The starting design is an antibody Fv modelled against a YkgJ family cysteine cluster protein, with its heavy-chain loops making most of the contact. All structures and outcomes here come from computation, not from an assay.

Target: MEVVLDCLKIKCHKCCEETEMQLSKSDIKRIEKLGYKADEFSEVKDGVRVLKNVDGKCFFLKDGKCSIYESRPFGCRLYPVVWDVERKRAVVHDFCPLASSVSKITLKKVERALKKHILSIFDEL

Starting design: VH: EVQLVESGGGLVQPGGSLRLSCAASGFRVYLNDMVWVRQAPGKGLEWVAFIMGGMAKRYYADTMKGRFTISRDNSKNTLYLQMNSLRAEDTAVYYCTRYGVDGGALDVWGQGTLVTVSS VL: DIQMTQSPSSLSASVGDRVTITCSASSSVLPVYWYQQKPGKSPKPWIYRTDNLASGVPSRFSGSGSGTDFTLTISSLQPEDFATYYCQHNYAGQMTFGQGTKVEIK

This is the structural model for those sequences.
Amino acid sequence: MEVVLDCLKIKCHKCCEETEMQLSKSDIKRIEKLGYKADEFSEVKDGVRVLKNVDGKCFFLKDGKCSIYESRPFGCRLYPVVWDVERKRAVVHDFCPLASSVSKITLKKVERALKKHILSIFDEL
Amino acid sequence: EVQLVESGGGLVQPGGSLRLSCAASGFRVYLNDMVWVRQAPGKGLEWVAFIMGGMAKRYYADTMKGRFTISRDNSKNTLYLQMNSLRAEDTAVYYCTRYGVDGGALDVWGQGTLVTVSS
Amino acid sequence: DIQMTQSPSSLSASVGDRVTITCSASSSVLPVYWYQQKPGKSPKPWIYRTDNLASGVPSRFSGSGSGTDFTLTISSLQPEDFATYYCQHNYAGQMTFGQGTKVEIK
Repeated sequence: MEVVLDCLKIKCHKCCEETEMQLSKSDIKRIEKLGYKADEFSEVKDGVRVLKNVDGKCFFLKDGKCSIYESRPFGCRLYPVVWDVERKRAVVHDFCPLASSVSKITLKKVERALKKHILSIFDEL
Repeated sequence: EVQLVESGGGLVQPGGSLRLSCAASGFRVYLNDMVWVRQAPGKGLEWVAFIMGGMAKRYYADTMKGRFTISRDNSKNTLYLQMNSLRAEDTAVYYCTRYGVDGGALDVWGQGTLVTVSS
Repeated sequence: DIQMTQSPSSLSASVGDRVTITCSASSSVLPVYWYQQKPGKSPKPWIYRTDNLASGVPSRFSGSGSGTDFTLTISSLQPEDFATYYCQHNYAGQMTFGQGTKVEIK
């Protein structure tokens, strides 16, 4: 499951700069299948495993591209769709250059999976 | 009910460092987009830094990159701004504020904390 | 980066006057937001998504605009409207404020 945006085509990597993407167990296993060790690409903060940054950029950001694009974490697949805790729904984060291209049909498709993901990390909404 | 309270401002020498804190109540900082905005005396509003809820994606105004760091502590429900290599032009009231994702307004503001950078 | 230019930078008007403040962007933008700030106070959200009044904002205020040009209008200026008004926009991971418009009552 992923949002339509293709950051590789527009060479936009702002979502990969200064990011501590929170990882599910499934995310960790998927990346480990690529030959990485969990402590190599991530660290635990406040009881949640998050992606590491190197010089302010995601560990996997290389030459303006995600080096593990096809195996990227669940949150990276859904960005710019994020969870709005006050409205309790999926919304488009307006900081992404392609945010206006995300359809309402795409939001509805991903909303249940996103809610489940957030609950698995934080145990509250 | 929903409140933001900044602290940690004060007088600091050029080249010095200071950490601002913003204590939140009525909502969880780590699930919300949080922002620092500053206002020099007699001047307009200037964006400083942004941290996204959840994945903690951080953004900075160009003039703050490399000097300022936005962060948060979930256990204390607190937002931080670490300011290093301070200059006279960093003298301002610093506001902590919350960014609404759908709608984009800065909807909750603290009362601000004054940072004065002077020799 | 997008630049947001407000006009005028200040104005004086009489109670009852119609007041218009403009905010121009250097390129086409998503919805614009407006804030009111009184001296010694924090800014308050005033108009969101170009034309939606924030809670508690009097109906004499309105917002309009599209593309690069946006306005905040006060249909009949009141003494309590003395404040500085800021427009704001977000684009591509940057947040930009206009320089502000100070409204003074004659």

Numbering is sequential along each chain. Binder residues are marked heavy or light, and unmarked ones are the target's. CDR-H1 lies against Val85, Phe122 and Glu124, while CDR-H2 follows the loop from Glu17 to Gln22 and reaches Tyr79. CDR-H3 meets Arg87, Arg89 and His93, and CDR-L3 sits by Lys14 and Phe95. Each variant is compared with the parent sequence, the best design so far.

Heavy Met52His + Gly54Ile, both in CDR-H2, reduces predicted binding. In the parent sequence, heavy Met52 rests on Tyr79 and His93, and the heavy Gly54 backbone hydrogen-bonds to Gln22. The variant has no reliable placement, so the cause is unresolved.

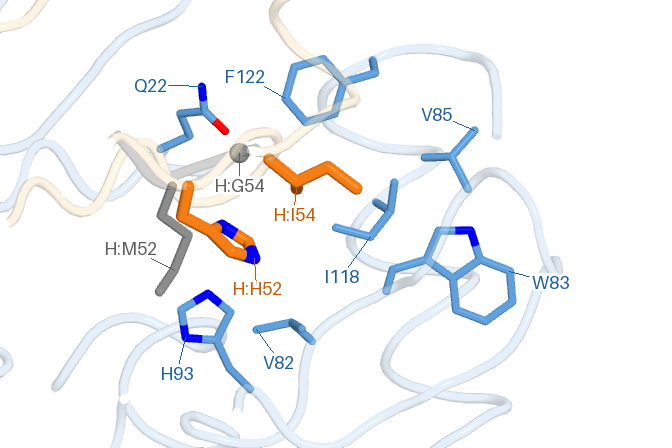
Heavy Met52His + Gly54Ile near Gln22, His93 and Phe122, with old side chains gray, new ones orange and target residues blue. The close-ups each come from a single predicted structure, whose polar contacts are dashed; the discussion ignores those that don't recur across predictions.

Heavy Asp33Leu + light Ala92Leu is predicted to be inferior to the parent sequence. Heavy Asp33 hydrogen-bonds to His93, which a leucine side chain cannot do, and the light Ala92 backbone bonds to Lys14. The model cannot settle this complex, and either swap could be responsible.

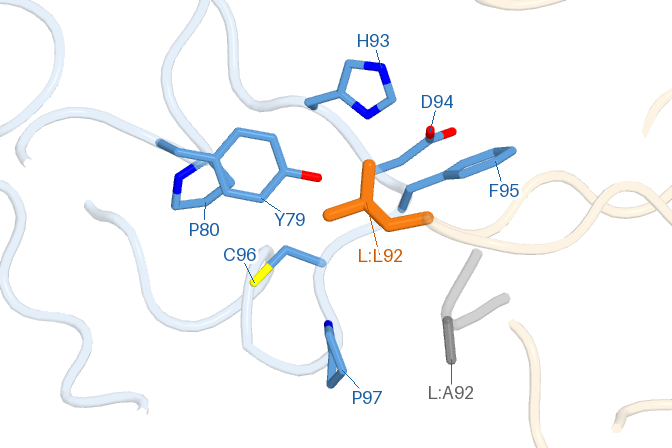
Light Ala92Leu, laid onto the earlier pose, near Tyr79, Phe95 and Pro97.

With heavy Asp102Glu in CDR-H3, the modelled complex is about as stable as before. Heavy Asp102 lies against Arg87 and forms a salt bridge with Arg89. Glutamate keeps the charge, which may suffice, though its position is uncertain.

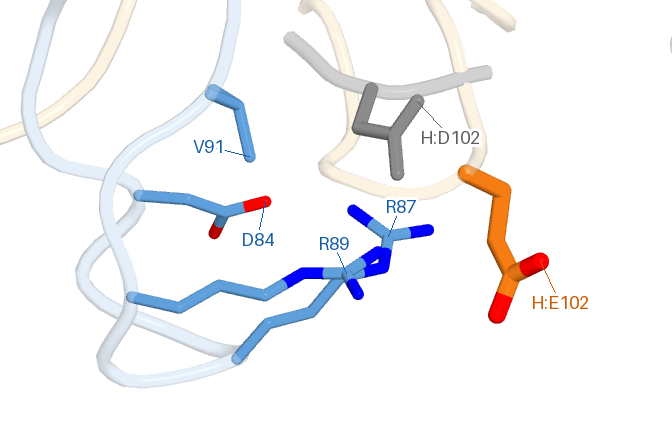
Heavy Asp102Glu, laid onto the earlier pose, near Arg87 and Arg89.

Predicted binding goes down with light Asn90Leu + Gly93Leu. Both CDR-L3 positions meet Phe95, light Asn90 by packing and light Gly93 through a backbone hydrogen bond. No dependable structure emerges to explain the loss.

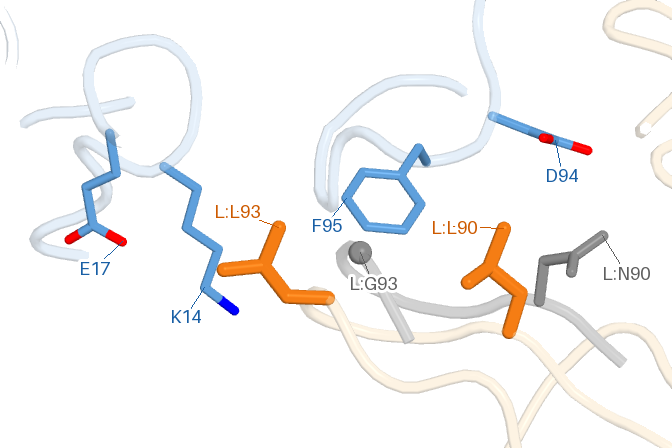
Light Asn90Leu + Gly93Leu near Lys14, Asp94 and Phe95.

The heavy Gly54Ile + light Gly93Phe variant is a stronger binder in the model and becomes the parent sequence. Both positions keep their backbone hydrogen bonds. Heavy Ile54 adds packing on Ile118 and Phe122, and light Phe93 settles against Lys14, Tyr79, Phe95, Cys96 and Pro97. CDR-H2 also gains backbone bonds to Thr19, Met21 and Gln22, while heavy Tyr59 loses its bond to Tyr79. Covering more nonpolar surface probably helps, but the credit cannot be divided.

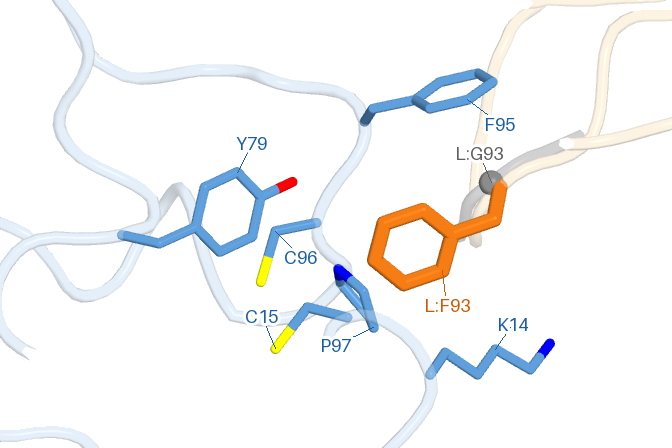
Light Gly93Phe near Lys14, Tyr79, Phe95 and Pro97.

Heavy Asp33Asn sharply reduces predicted binding. The variant cannot be placed with confidence. Asparagine is nearly the size of aspartate but neutral, so the bond to His93 may depend on a carboxylate, which the earlier leucine also lacks.

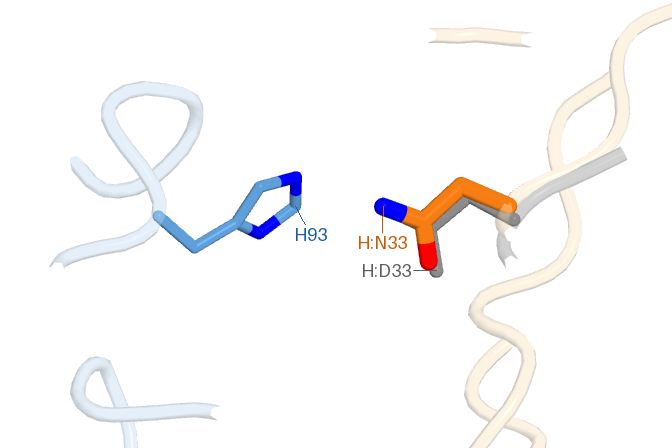
Heavy Asp33Asn beside His93.

Heavy Gly53Phe is predicted to be far superior to the parent sequence, and it is carried forward. The backbone bond to Gln22 stays, and the new ring packs on Val85 and Phe122. Heavy Ile54 gives up Gln22, Ile118 and Phe122 and moves onto Met21 and Tyr79. The ring seems to fill a hydrophobic space that glycine leaves open.

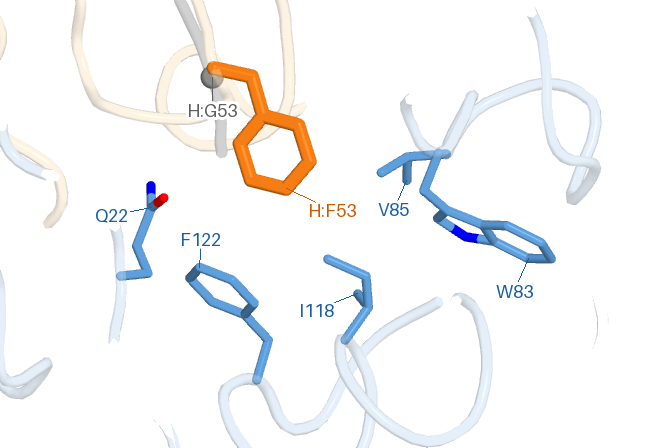
Heavy Gly53Phe near Gln22, Val85 and Phe122.

Heavy Tyr30Arg + Met55Asn destabilizes the modelled complex. Heavy Arg30 keeps the tyrosine's contact with Phe122 but not with Asp46. Heavy Asn55 holds on to Glu20 and Met21, but loses methionine's packing on Cys15 and Tyr79 and the backbone bond to Gln22. Heavy Phe53 also leaves Phe122. A short polar side chain may suit position 55 poorly, though this pair cannot establish that.

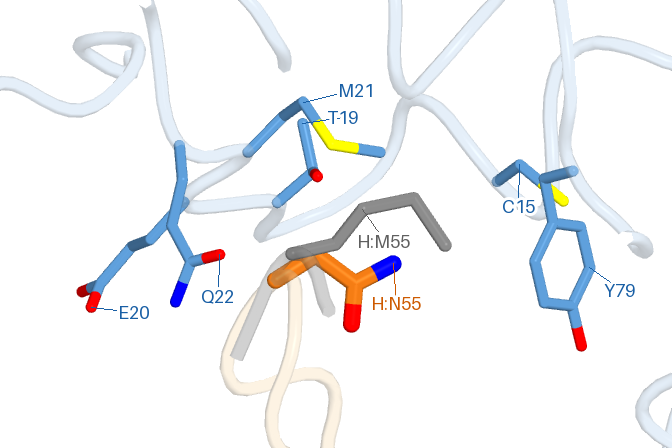
Heavy Met55Asn near Cys15, Met21 and Tyr79.

Predicted binding stays put with heavy Tyr59Phe, and the swap is not kept. Either ring packs on Phe95. The hydroxyl seems dispensable, consistent with the earlier loss of the bond to Tyr79.

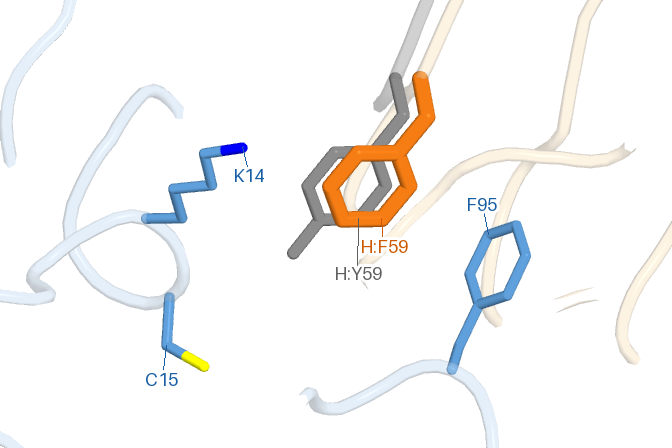
Heavy Tyr59Phe near Lys14, Cys15 and Phe95.

The heavy Arg58Lys + Gly104Asn variant looks no different in predicted binding and is set aside. Heavy Arg58 forms a salt bridge with Glu20, whereas the lysine only grazes Glu18. Heavy position 104 makes no lasting contact in either form. The salt bridge appears to be expendable.

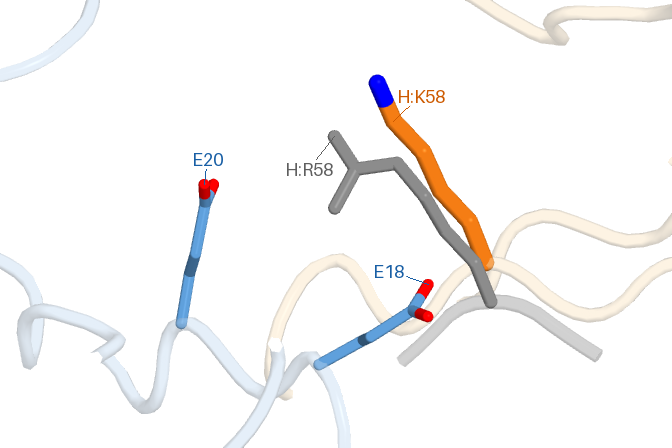
Heavy Arg58Lys near Glu18 and Glu20.

Heavy Leu31Phe in CDR-H1 boosts predicted binding and joins the parent sequence. The ring keeps leucine's contacts with Val85, Phe122 and Glu124 and also reaches Leu125, while heavy Tyr30 leaves Asp46. A larger side chain probably covers this mostly nonpolar patch more fully.

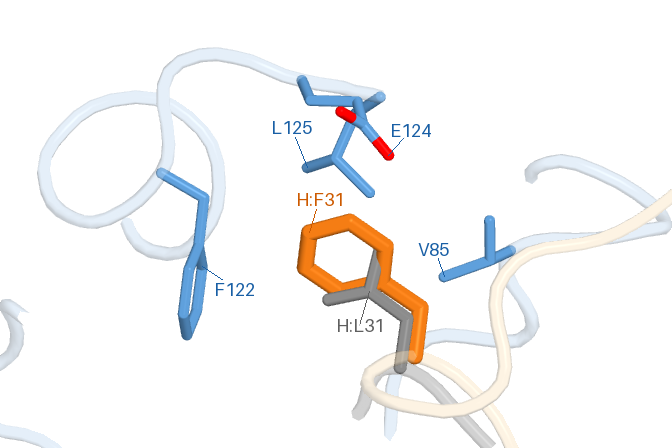
Heavy Leu31Phe near Val85, Phe122, Glu124 and Leu125.

Heavy Arg28Leu + Phe53Trp is predicted to be on par with the parent sequence and is not kept. Heavy Trp53 retains Gln22 and Phe122, and also packs on Trp83 and bonds to its backbone. Heavy Leu28 loses the arginine's salt bridge to Glu124. Gain and loss may cancel, or neither may matter much.

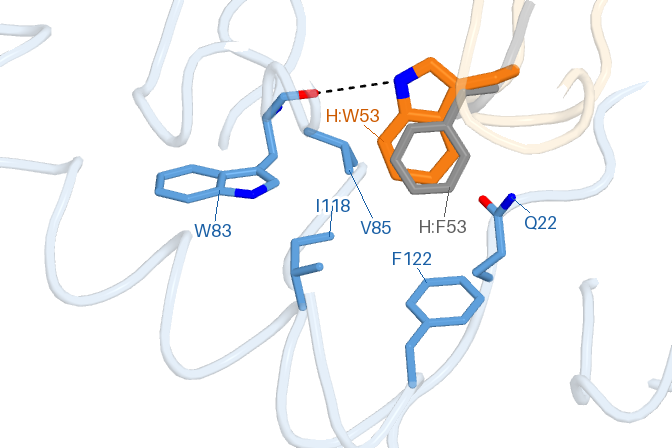
Heavy Phe53Trp near Gln22, Trp83 and Phe122.

Reverting with light Phe93Gly leaves the modelled complex about as stable, and the phenylalanine stays. Glycine merely brushes Phe95, giving up the backbone bond and the packing on Lys14, Cys96 and Pro97. The contacts do not explain why this costs so little. The ring may matter less now that the heavy chain has been built up.

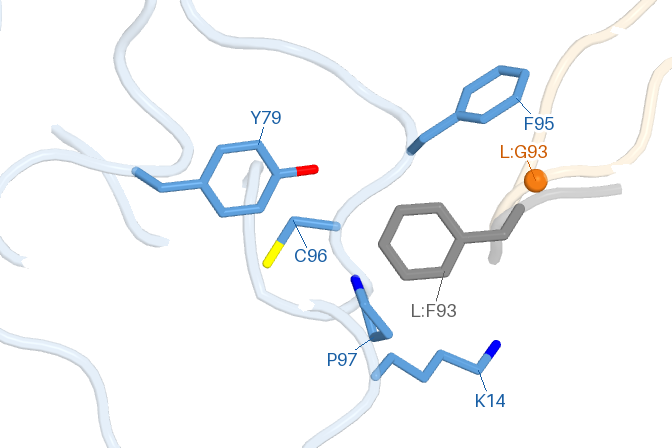
Light Phe93Gly near Lys14, Phe95 and Pro97.

Predicted binding holds level with light Gln94Ser, which is not adopted. Both side chains make only glancing contact with Phe95, so this position probably contributes little, even though its neighbours lose contacts with Phe95 and Pro97.

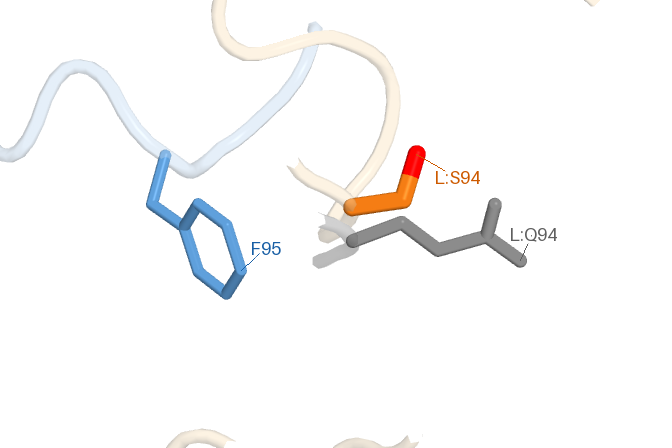
Light Gln94Ser beside Phe95.

The heavy Phe27Tyr variant is much the same binder in the model and is dropped. Heavy Phe27 hardly reaches Glu86, and the added hydroxyl finds no steady partner on the target.

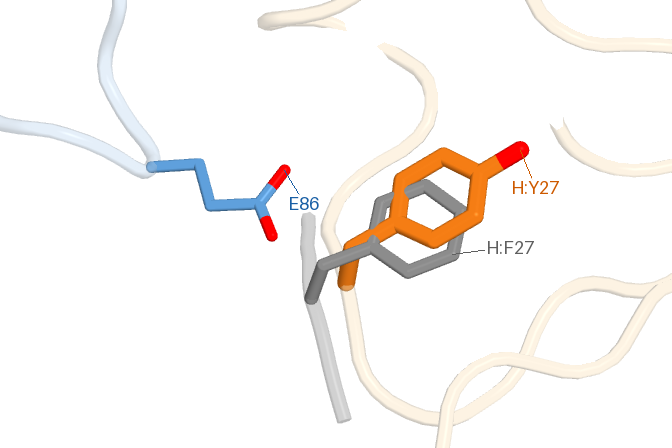
Heavy Phe27Tyr near Glu86.

Heavy Met55Gln reduces predicted binding. Glutamine keeps the backbone bonds to Glu20 and Gln22 and the contact with Met21, and adds a hydrogen bond to Thr19. Like the earlier asparagine, however, it loses Cys15 and Tyr79. This suggests that nonpolar packing is worth more here than an extra polar contact.

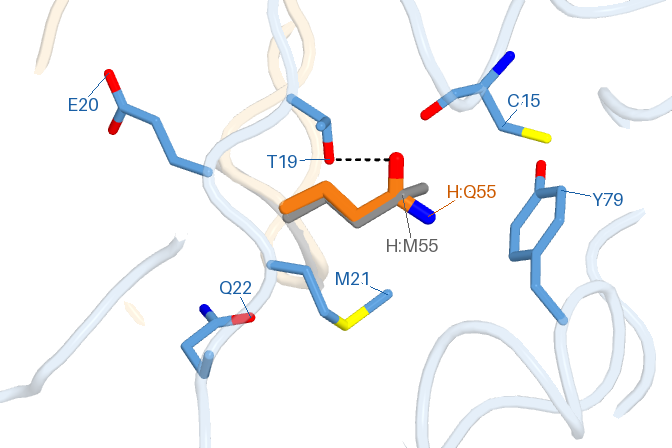
Heavy Met55Gln near Cys15, Thr19, Met21 and Tyr79.

Heavy Tyr30Arg + Tyr59Val is predicted to be superior to the parent sequence and replaces it. Heavy Arg30 stays on Phe122, trading the tyrosine's bond to Gln22 for one to the Asp46 backbone and a salt bridge with Glu124. Heavy Val59 no longer reaches Phe95, but heavy Met52 now does. The salt bridge is a plausible source of the gain, though neither swap is tested alone. It is absent from the earlier heavy Arg30 variant, whose loss may owe more to heavy Met55Asn.

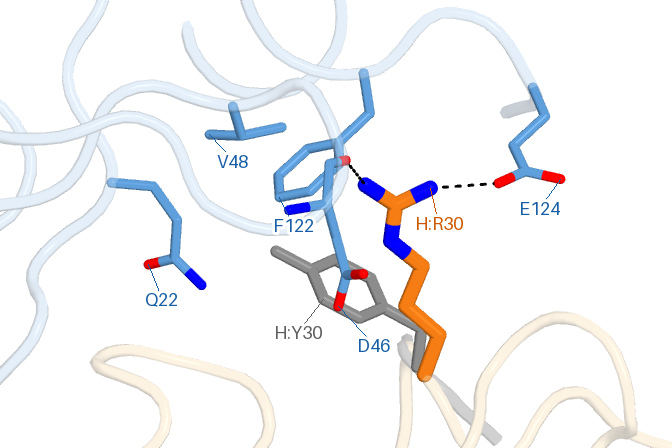
Heavy Tyr30Arg near Asp46, Phe122 and Glu124.

This variant is the best overall, with a confidently modelled interface and far better predicted binding than the start. It carries heavy Tyr30Arg + Leu31Phe + Gly53Phe + Gly54Ile + Tyr59Val and light Gly93Phe.

Final design: VH: EVQLVESGGGLVQPGGSLRLSCAASGFRVRFNDMVWVRQAPGKGLEWVAFIMFIMAKRVYADTMKGRFTISRDNSKNTLYLQMNSLRAEDTAVYYCTRYGVDGGALDVWGQGTLVTVSS VL: DIQMTQSPSSLSASVGDRVTITCSASSSVLPVYWYQQKPGKSPKPWIYRTDNLASGVPSRFSGSGSGTDFTLTISSLQPEDFATYYCQHNYAFQMTFGQGTKVEIK

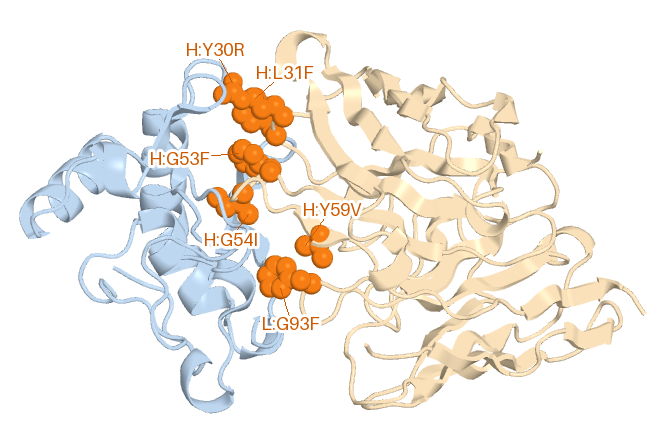
The whole final complex, with the target pale blue, the binder pale orange and the changed side chains as orange spheres.

Against this target, the predictions favor aromatic side chains at heavy 31 and 53, covering Val85 and Phe122. They favor methionine at heavy 55 against Cys15, Met21 and Tyr79, and aspartate at heavy 33 facing His93. Support is less direct for heavy Ile54 on Met21 and Tyr79, and for heavy Arg30 beside Glu124, since both arrive in pairs. Either acid serves at heavy 102, near Arg87 and Arg89. Light Phe93 packs widely around Phe95 but can be removed at little predicted cost, and the modest swaps at heavy 27, 58, 59 and 104 and light 94 make little difference.

The clearest things to avoid are removing the charge at heavy 33 and putting a polar amide at heavy 55. Heavy His52 and leucines at light 90, 92 and 93 occur only in pairs predicted to bind less well, so they call for caution without being individually ruled out.